# Substitutions in a minibinder against a fungal SET domain

The target is the SET domain of the H3 lysine-36 specific histone-lysine N-methyltransferase from Aspergillus fumigatus.

Target sequence: ANVAVIKTEKKGFGLRAETDLRPHQFIFEYVGEVINEAQFRRRMRQYDEEGIKHFYFMSLSRGEFVDATKKGNLGRFCNHSCNPNCYVDKWVVGEKLRMGIFAERAIQAGEELVFNYN

Starting minibinder sequence: QLDFTESFELAGNPDELLAYFFSIFAEIESPKEREQVKEQAKAVMAKLFGEDAVKSVNWKEAEGVRKVN

Structure prediction before any mutation:
């Protein structure tokens, strides 16, 4: 695999490149459940009540969110940076939104993968 | 000459190959070039993941991909 989940110095998780990556190379799909705002609010309460310590929500568009908490992949561990080495590309395929994470520039093995959430 | 075979070969599973296909295909307007890139994606998917993987994809739907800004 070209990425690994790591534990960062601040007790959070992150993703690390395990191989050298070329500019604009596809790295992974950010996978999760697309939900509306009512579902988002309900799930926030539900997960808190269940004692789940890490929720993985991303705002997708107006009134739409991605919940990667229970149905997602290791993409949810990719952290934010204002000086990213990755970028997100989004598509609609068959009325479903899909998201890919790509290398912004050459990335050496051992570097943490980060993208700008905004 | 438009050849994305090497890029598709970086995929570790069929879904990753499709994600790269979407990023490329959504930007191509020429019908001839769209067919070339589609056939390259299918060929690599068959090579790396088998013909069943190719058959499991709805290529008609996938060809309708649109980029979101």
């Amino acid at each position: 695999a070209n990425v690994a989940v790591i534990k960062t110095e601040k007790k959070g998780f992150g993703l690390r490149a395990e191989t050298d990556l070329r500019p604009h190379q596809f790295i992974f799909e950010y996978v999760g459940e697309v939900i509306n705002e009512a579902q988002f609010r309900r799930r926030m309460r539900q997960y808190d009540e269940e004692g789940i310590k890490h929720f993985y929500f991303m705002s997708l568009s107006r009134g739409e969110f991605v919940d990667a908490t229970k149905k997602g992949n290791l993409g949810r561990f990719c952290n934010h940076s204002c000086n990213p080495n990755c970028y997100v590309d989004k598509w609609v395929v068959g009325e479903k939104l899909r998201m890919g994470i790509f290398a912004e520039r050459a990335i050496q093995a051992g570097e943490e993968l980060v993208f700008n959430y905004n | 000459q438009l050849d994305f075979t090497e890029s598709f070969e970086l995929a570790g599973n069929p879904d990753e190959l499709l994600a790269y296909f979407f990023s490329i295909f959504a930007e191509i307007e020429s019908p001839k070039e769209r067919e070339q890139v589609k056939e390259q994606a299918k060929a690599v998917m068959a090579k790396l993941f088998g013909e069943d993987a190719v058959k499991s994809v709805n290529w008609k739907e996938a060809e309708g991909v649109r980029k979101v800004n």

All structures and outcomes here are computed rather than measured, with each substitution judged by how a structure prediction model scores the interface.

## Helices 1 and 2 and the target's aromatic residues

The first mutant is Ser7→Arg in binder helix 1, where the serine only grazes target Arg22. It is far superior to the starting design by the score and becomes the parent sequence, the design on which new mutants are built. The arginine lies against target His24, and binder Ser23 gains a hydrogen bond to target Asp89. The longer side chain probably reaches a loop surface that serine cannot.

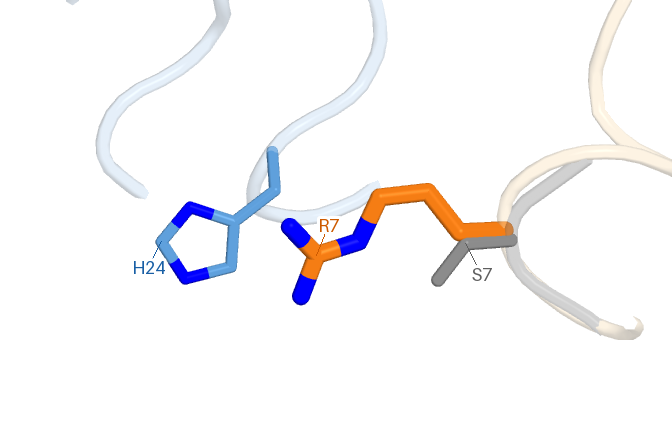
Ser7→Arg with the old binder laid onto the new pose, showing the old side chain in gray, the new one in orange and target His24 in blue. Throughout, dashed lines are the polar contacts of just the one model drawn; only those that persist from model to model count as bonds in the text.

Tyr20→Phe removes a hydroxyl from helix 2. The tyrosine touches target Gln25, Phe26 and Phe102 and hydrogen-bonds to the Phe26 backbone. A large predicted loss follows, and the model cannot place the binder reliably. A bulky ring here may need a polar tip to satisfy the nearby backbone.

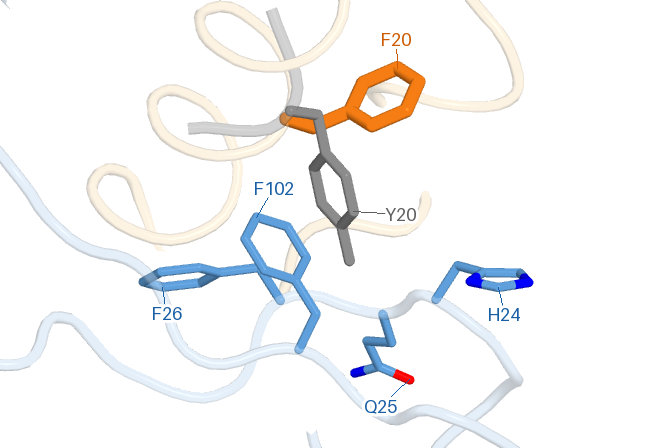
Tyr20→Phe beside target His24, Gln25, Phe26 and Phe102.

Binder Phe22 rests on the target strand residues Trp91 and Val93. The mutant Phe22→Val comes out far behind in the prediction, with no dependable binding arrangement. Valine is probably too short to cover this hydrophobic patch, and its branched shape suits helices poorly.

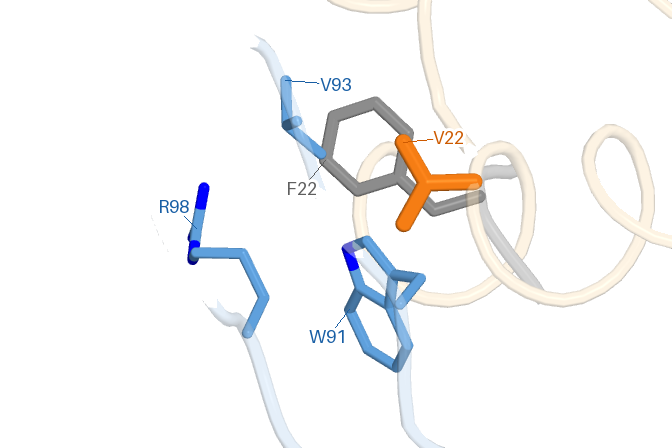
Phe22→Val with target Trp91, Val93 and Arg98.

Glu16→Phe puts a ring in place of the acid that lies against target Phe26. The substitution is predicted to destabilize the complex greatly. The binder's placement becomes uncertain, so contacts cannot show whether the added bulk or the missing charge is responsible.

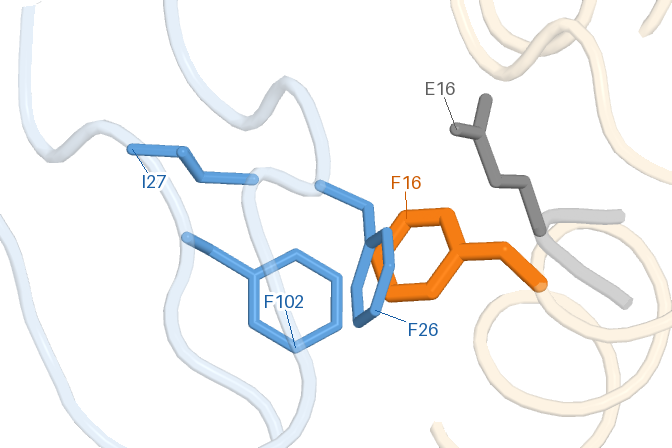
Glu16→Phe laid onto the earlier design's pose, near target Phe26, Ile27 and Phe102.

Phe22→Leu replaces the ring on target Trp91 and Val93 with a medium-sized aliphatic group. This mutant is inferior by the score. Leucine still reaches both residues, although binder Leu10 loses touch with target Gln25. A broad aromatic face seems to fit the patch better than an aliphatic one.

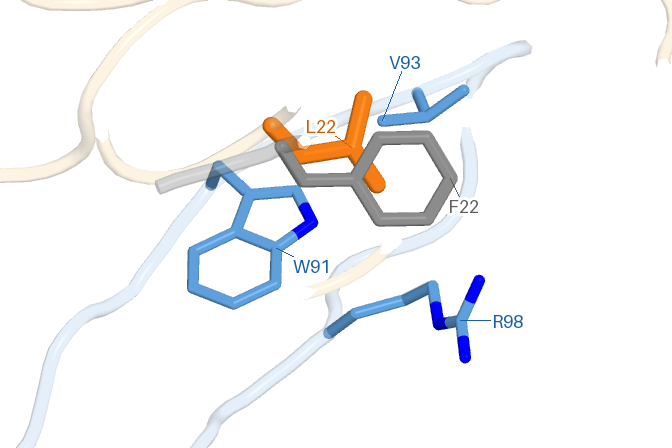
Phe22→Leu next to target Trp91, Val93 and Arg98.

## Around target Asp89

Lys67→His alters the binder's C-terminal loop, where the lysine forms a salt bridge with target Asp89. The prediction is essentially unchanged, and the parent sequence keeps lysine. Histidine hydrogen-bonds to Asp89, while binder Arg7, Leu10 and Ser23 lose their respective interactions with target His24, Gln25 and Asp89, in the last case a hydrogen bond. The contacts do not explain why these losses cost so little.

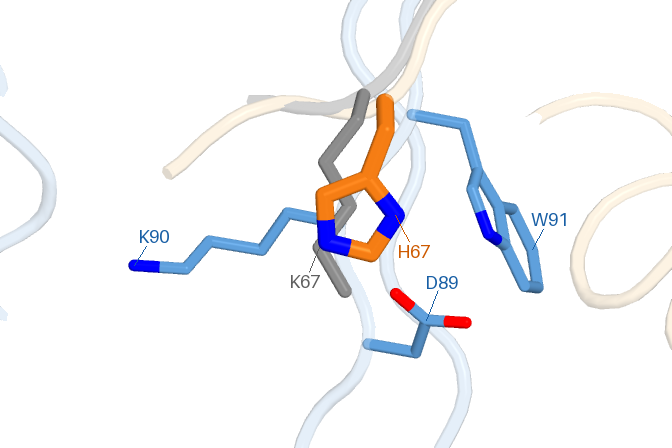
Lys67→His with target Asp89, Lys90 and Trp91.

Glu27→Lys reverses a negative charge on helix 2 that sits close to target Asp89. The mutant comes out ahead in the prediction, and Lys27 joins Arg7 in the parent sequence. The new lysine forms a salt bridge with Asp89. Binder Lys67 gives up its own bridge, and binder Glu61 leaves target Gly94, but turning a repulsion into an attraction apparently outweighs both.

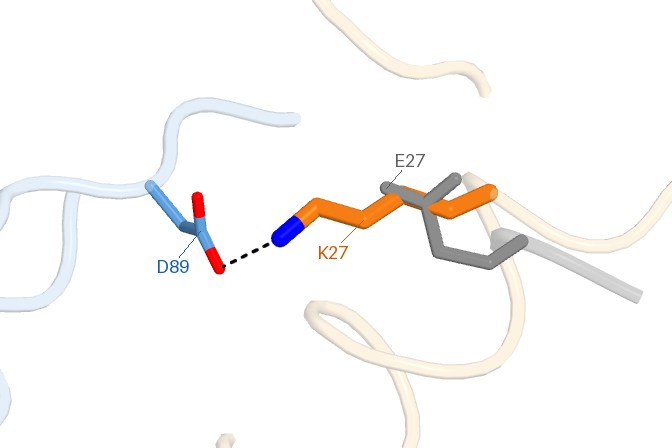
Glu27→Lys opposite target Asp89.

## The target's Arg22 to Phe26 loop and the neighboring strands

Another charge reversal, Arg7→Glu, changes the residue lying against target His24. The predicted loss is large, and the model finds no convincing position for the binder. The site appears to suit arginine's long, positive side chain much better than a shorter acid.

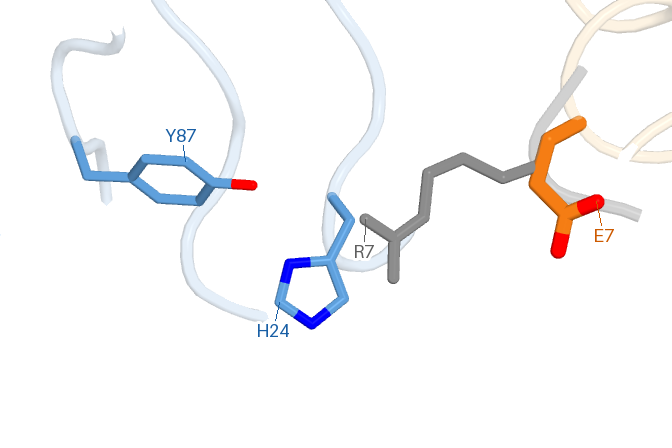
Arg7→Glu near target His24 and Tyr87.

Tyr20→Thr removes the ring that contacts target Gln25, Phe26 and Phe102, along with its hydrogen bond to the backbone. The substitution is predicted to stabilize the complex, so the parent sequence now carries Arg7, Thr20 and Lys27. Threonine only brushes Phe26 and Phe102, and contacts alone do not account for the gain. Taken with the phenylalanine result, obtained before Lys27 was present, it suggests that a small polar residue fits easily here, whereas a large ring is tolerated only with its hydroxyl.

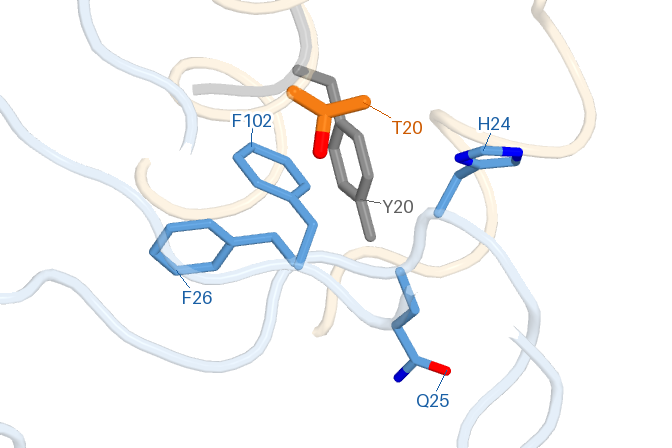
Tyr20→Thr among target His24, Gln25, Phe26 and Phe102.

In this parent sequence, binder Lys67 makes only a glancing contact with target Lys90. Lys67→Arg is about level by the score and is not retained. The arginine finds no consistent partner, which suggests that this side chain now contributes little.

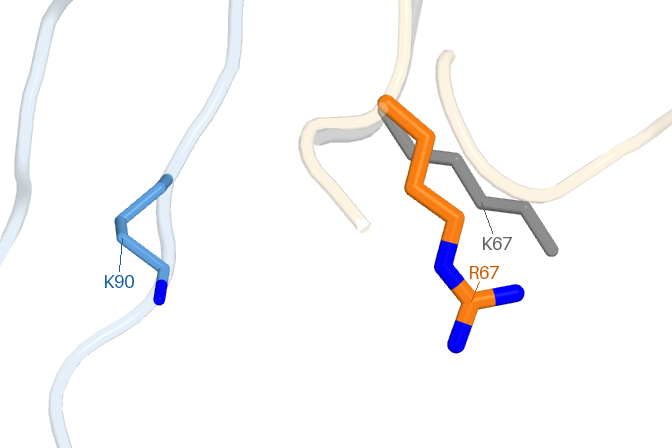
Lys67→Arg beside target Lys90.

Leu10→Lys introduces a charge where helix 1 meets target Arg22 and Gln25. The mutant falls far behind in the prediction. Lysine keeps both contacts but brings its positive charge close to Arg22, so repulsion is the likely cause.

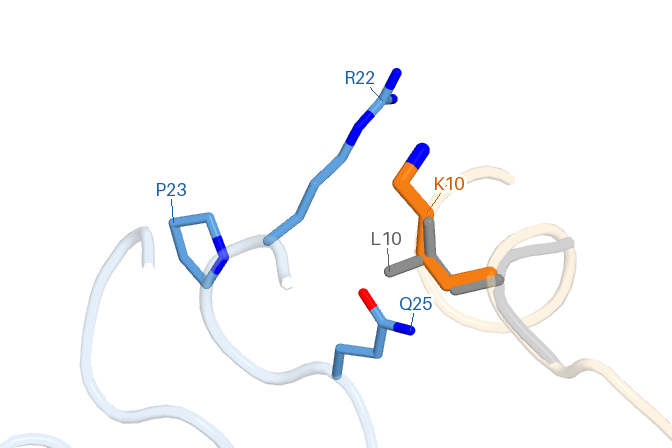
Leu10→Lys with target Arg22, Pro23 and Gln25.

Glu16→Asn shortens and neutralizes the side chain resting on target Phe26. The result is a predicted loss. Asparagine still touches Phe26, and binder Glu6 even gains a salt bridge with target Arg22. The missing negative charge may matter, although no direct charge partner is evident.

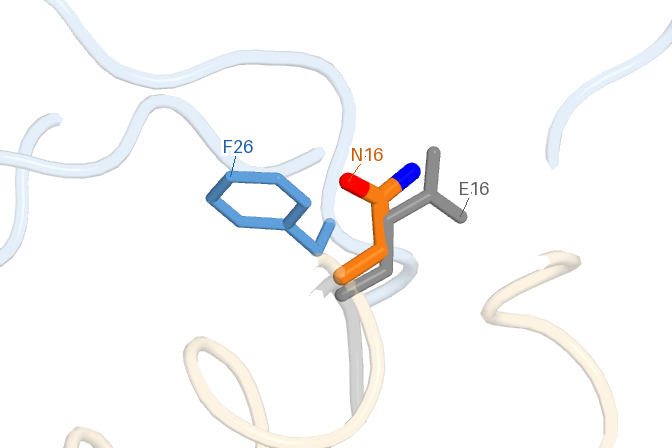
Glu16→Asn against target Phe26.

With Arg7→Phe, an aromatic ring replaces the binder's contact with target His24. This mutant is far inferior by the score. The ring merely skims target Arg22 and Pro23, and a salt bridge gained between binder Glu6 and Arg22 does not compensate. Losing both the His24 contact and the positive charge is a plausible explanation.

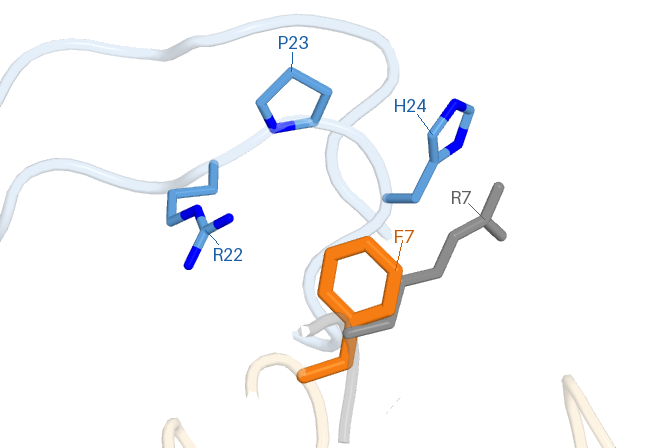
Arg7→Phe alongside target Arg22, Pro23 and His24.

Phe22→Trp enlarges the ring over target Trp91 and Val93. Neither a clear gain nor a clear loss is predicted, and phenylalanine stays. Tryptophan holds both contacts and adds target Arg98, while binder Glu61 again meets target Gly94. Since valine and leucine both fall short, the patch seems to favor an aromatic ring, with phenylalanine already large enough.

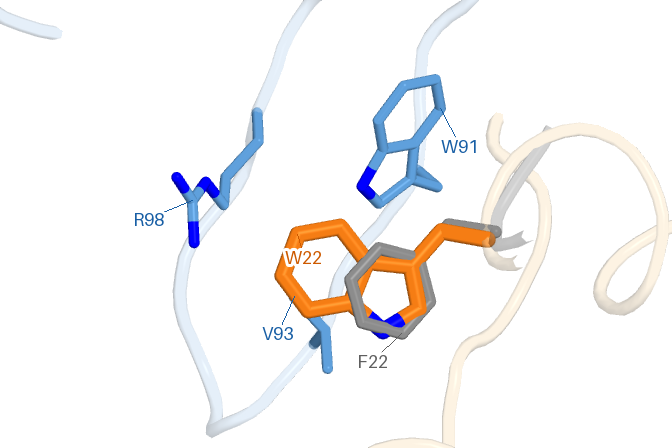
Phe22→Trp over target Trp91, Val93 and Arg98.

Glu16→Asp shortens the side chain on target Phe26 while preserving its charge. The mutant roughly ties with the parent sequence in the prediction and is not carried forward. Aspartate maintains the Phe26 contact. Because the similarly sized asparagine comes out behind, charge appears to matter more than length here.

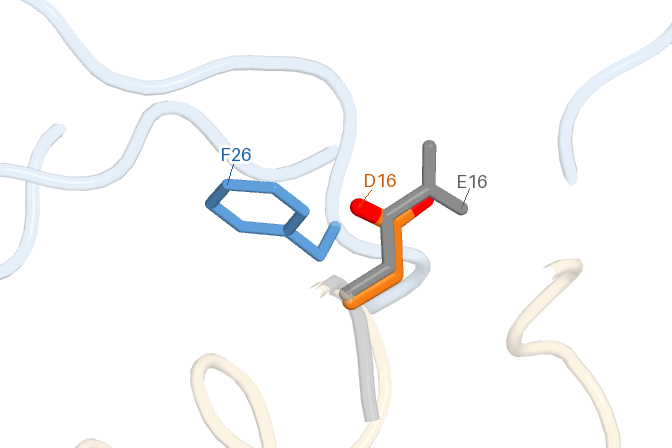
Glu16→Asp next to target Phe26.

## Where helix 2 crosses the target strands

Binder Ser23 hydrogen-bonds to target Asp89 and nestles against that residue, Trp91 and Phe102. Ser23→Lys is predicted to destabilize the complex severely. The lysine touches Trp91 and hydrogen-bonds to target Tyr87 instead. Binder Glu61 and Lys67 recover their interactions with target Gly94 and Asp89, but binder Arg7, Leu10 and Ala19 part from target His24, Gln25 and Trp91, respectively. Such widespread change suggests that a long side chain forces the binder to shift.

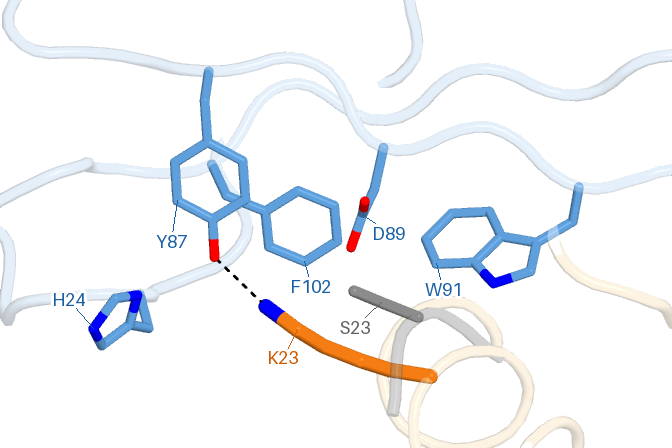
Ser23→Lys with target His24, Tyr87, Asp89, Trp91 and Phe102.

Ser23→Asp places a short acid at the same site, where serine meets target Asp89, Trp91 and Phe102. It brings a large predicted loss. Aspartate still touches Asp89 and Phe102, but it loses Trp91 and replaces the hydrogen bond with a close pair of negative charges. That repulsion probably outweighs a new hydrogen bond from binder Arg7 to the backbone of target His24.

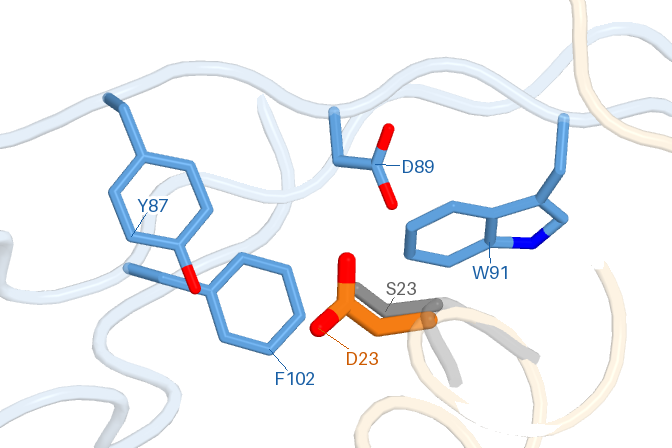
Ser23→Asp among target Tyr87, Asp89, Trp91 and Phe102.

## Helix 1 at target His24

Arg7→Asn exchanges the arginine on target His24 for a short, neutral amide. The mutant comes out behind in the prediction. Asparagine makes only marginal contact with His24, presumably for lack of reach.

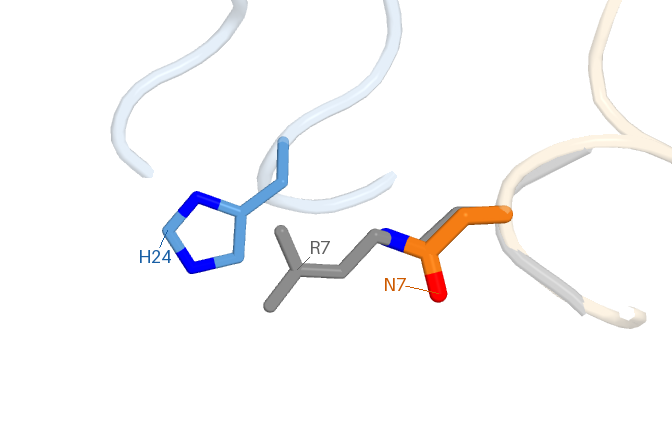
Arg7→Asn near target His24.

Arg7→Lys keeps a long, positive side chain at the position that meets target His24. By the score, it is inferior to the parent sequence. Lysine preserves the contact, so charge and reach seem insufficient by themselves. Arginine's flat guanidinium group may lie against the histidine ring better than an amine can.

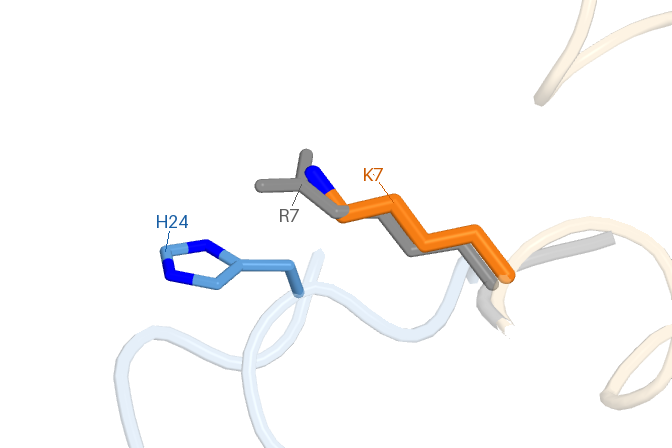
Arg7→Lys against target His24.

## The interface as a whole

The best design of the series is Ser7→Arg/Tyr20→Thr/Glu27→Lys. It is far superior to the starting design by the score, and its interface is predicted with confidence.

Its sequence is: QLDFTERFELAGNPDELLATFFSIFAKIESPKEREQVKEQAKAVMAKLFGEDAVKSVNWKEAEGVRKVN

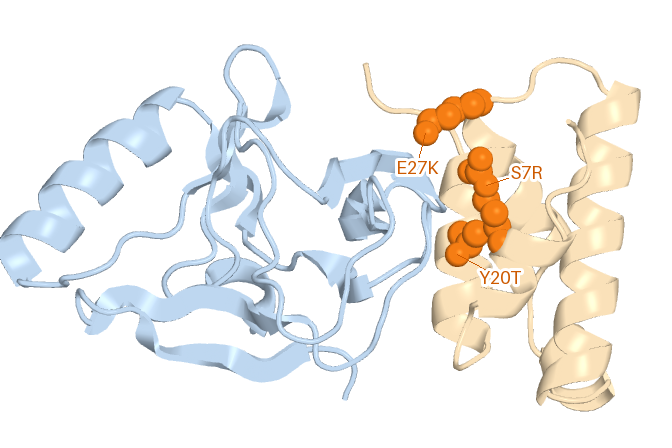
The whole final complex, with the target in pale blue, the binder in pale orange and the side chains that differ from the start as orange spheres.

Along the target loop, the predictions favor arginine at binder position 7 against His24, leucine over lysine at position 10 beside Arg22 and Gln25, and an acid of either length at position 16 against Phe26. At binder position 20, they prefer a small, polar threonine to tyrosine.

Over the target strands, they favor an aromatic ring at binder position 22 for Trp91 and Val93, and both a small hydrogen-bonding serine at position 23 and a lysine at position 27 for Asp89. The modelled interface also includes binder Ala19, Val65 and Val68 around target Trp91, and a backbone hydrogen bond from binder Arg66 to target Val92, although no mutant tests these positions. Binder position 67 is indifferent to the substitutions tried.

The predictions disfavor like charges facing target Arg22 or Asp89, a long side chain at binder position 23, a smaller aliphatic residue at position 22, an acid at position 7, and phenylalanine at positions 7, 16 or 20.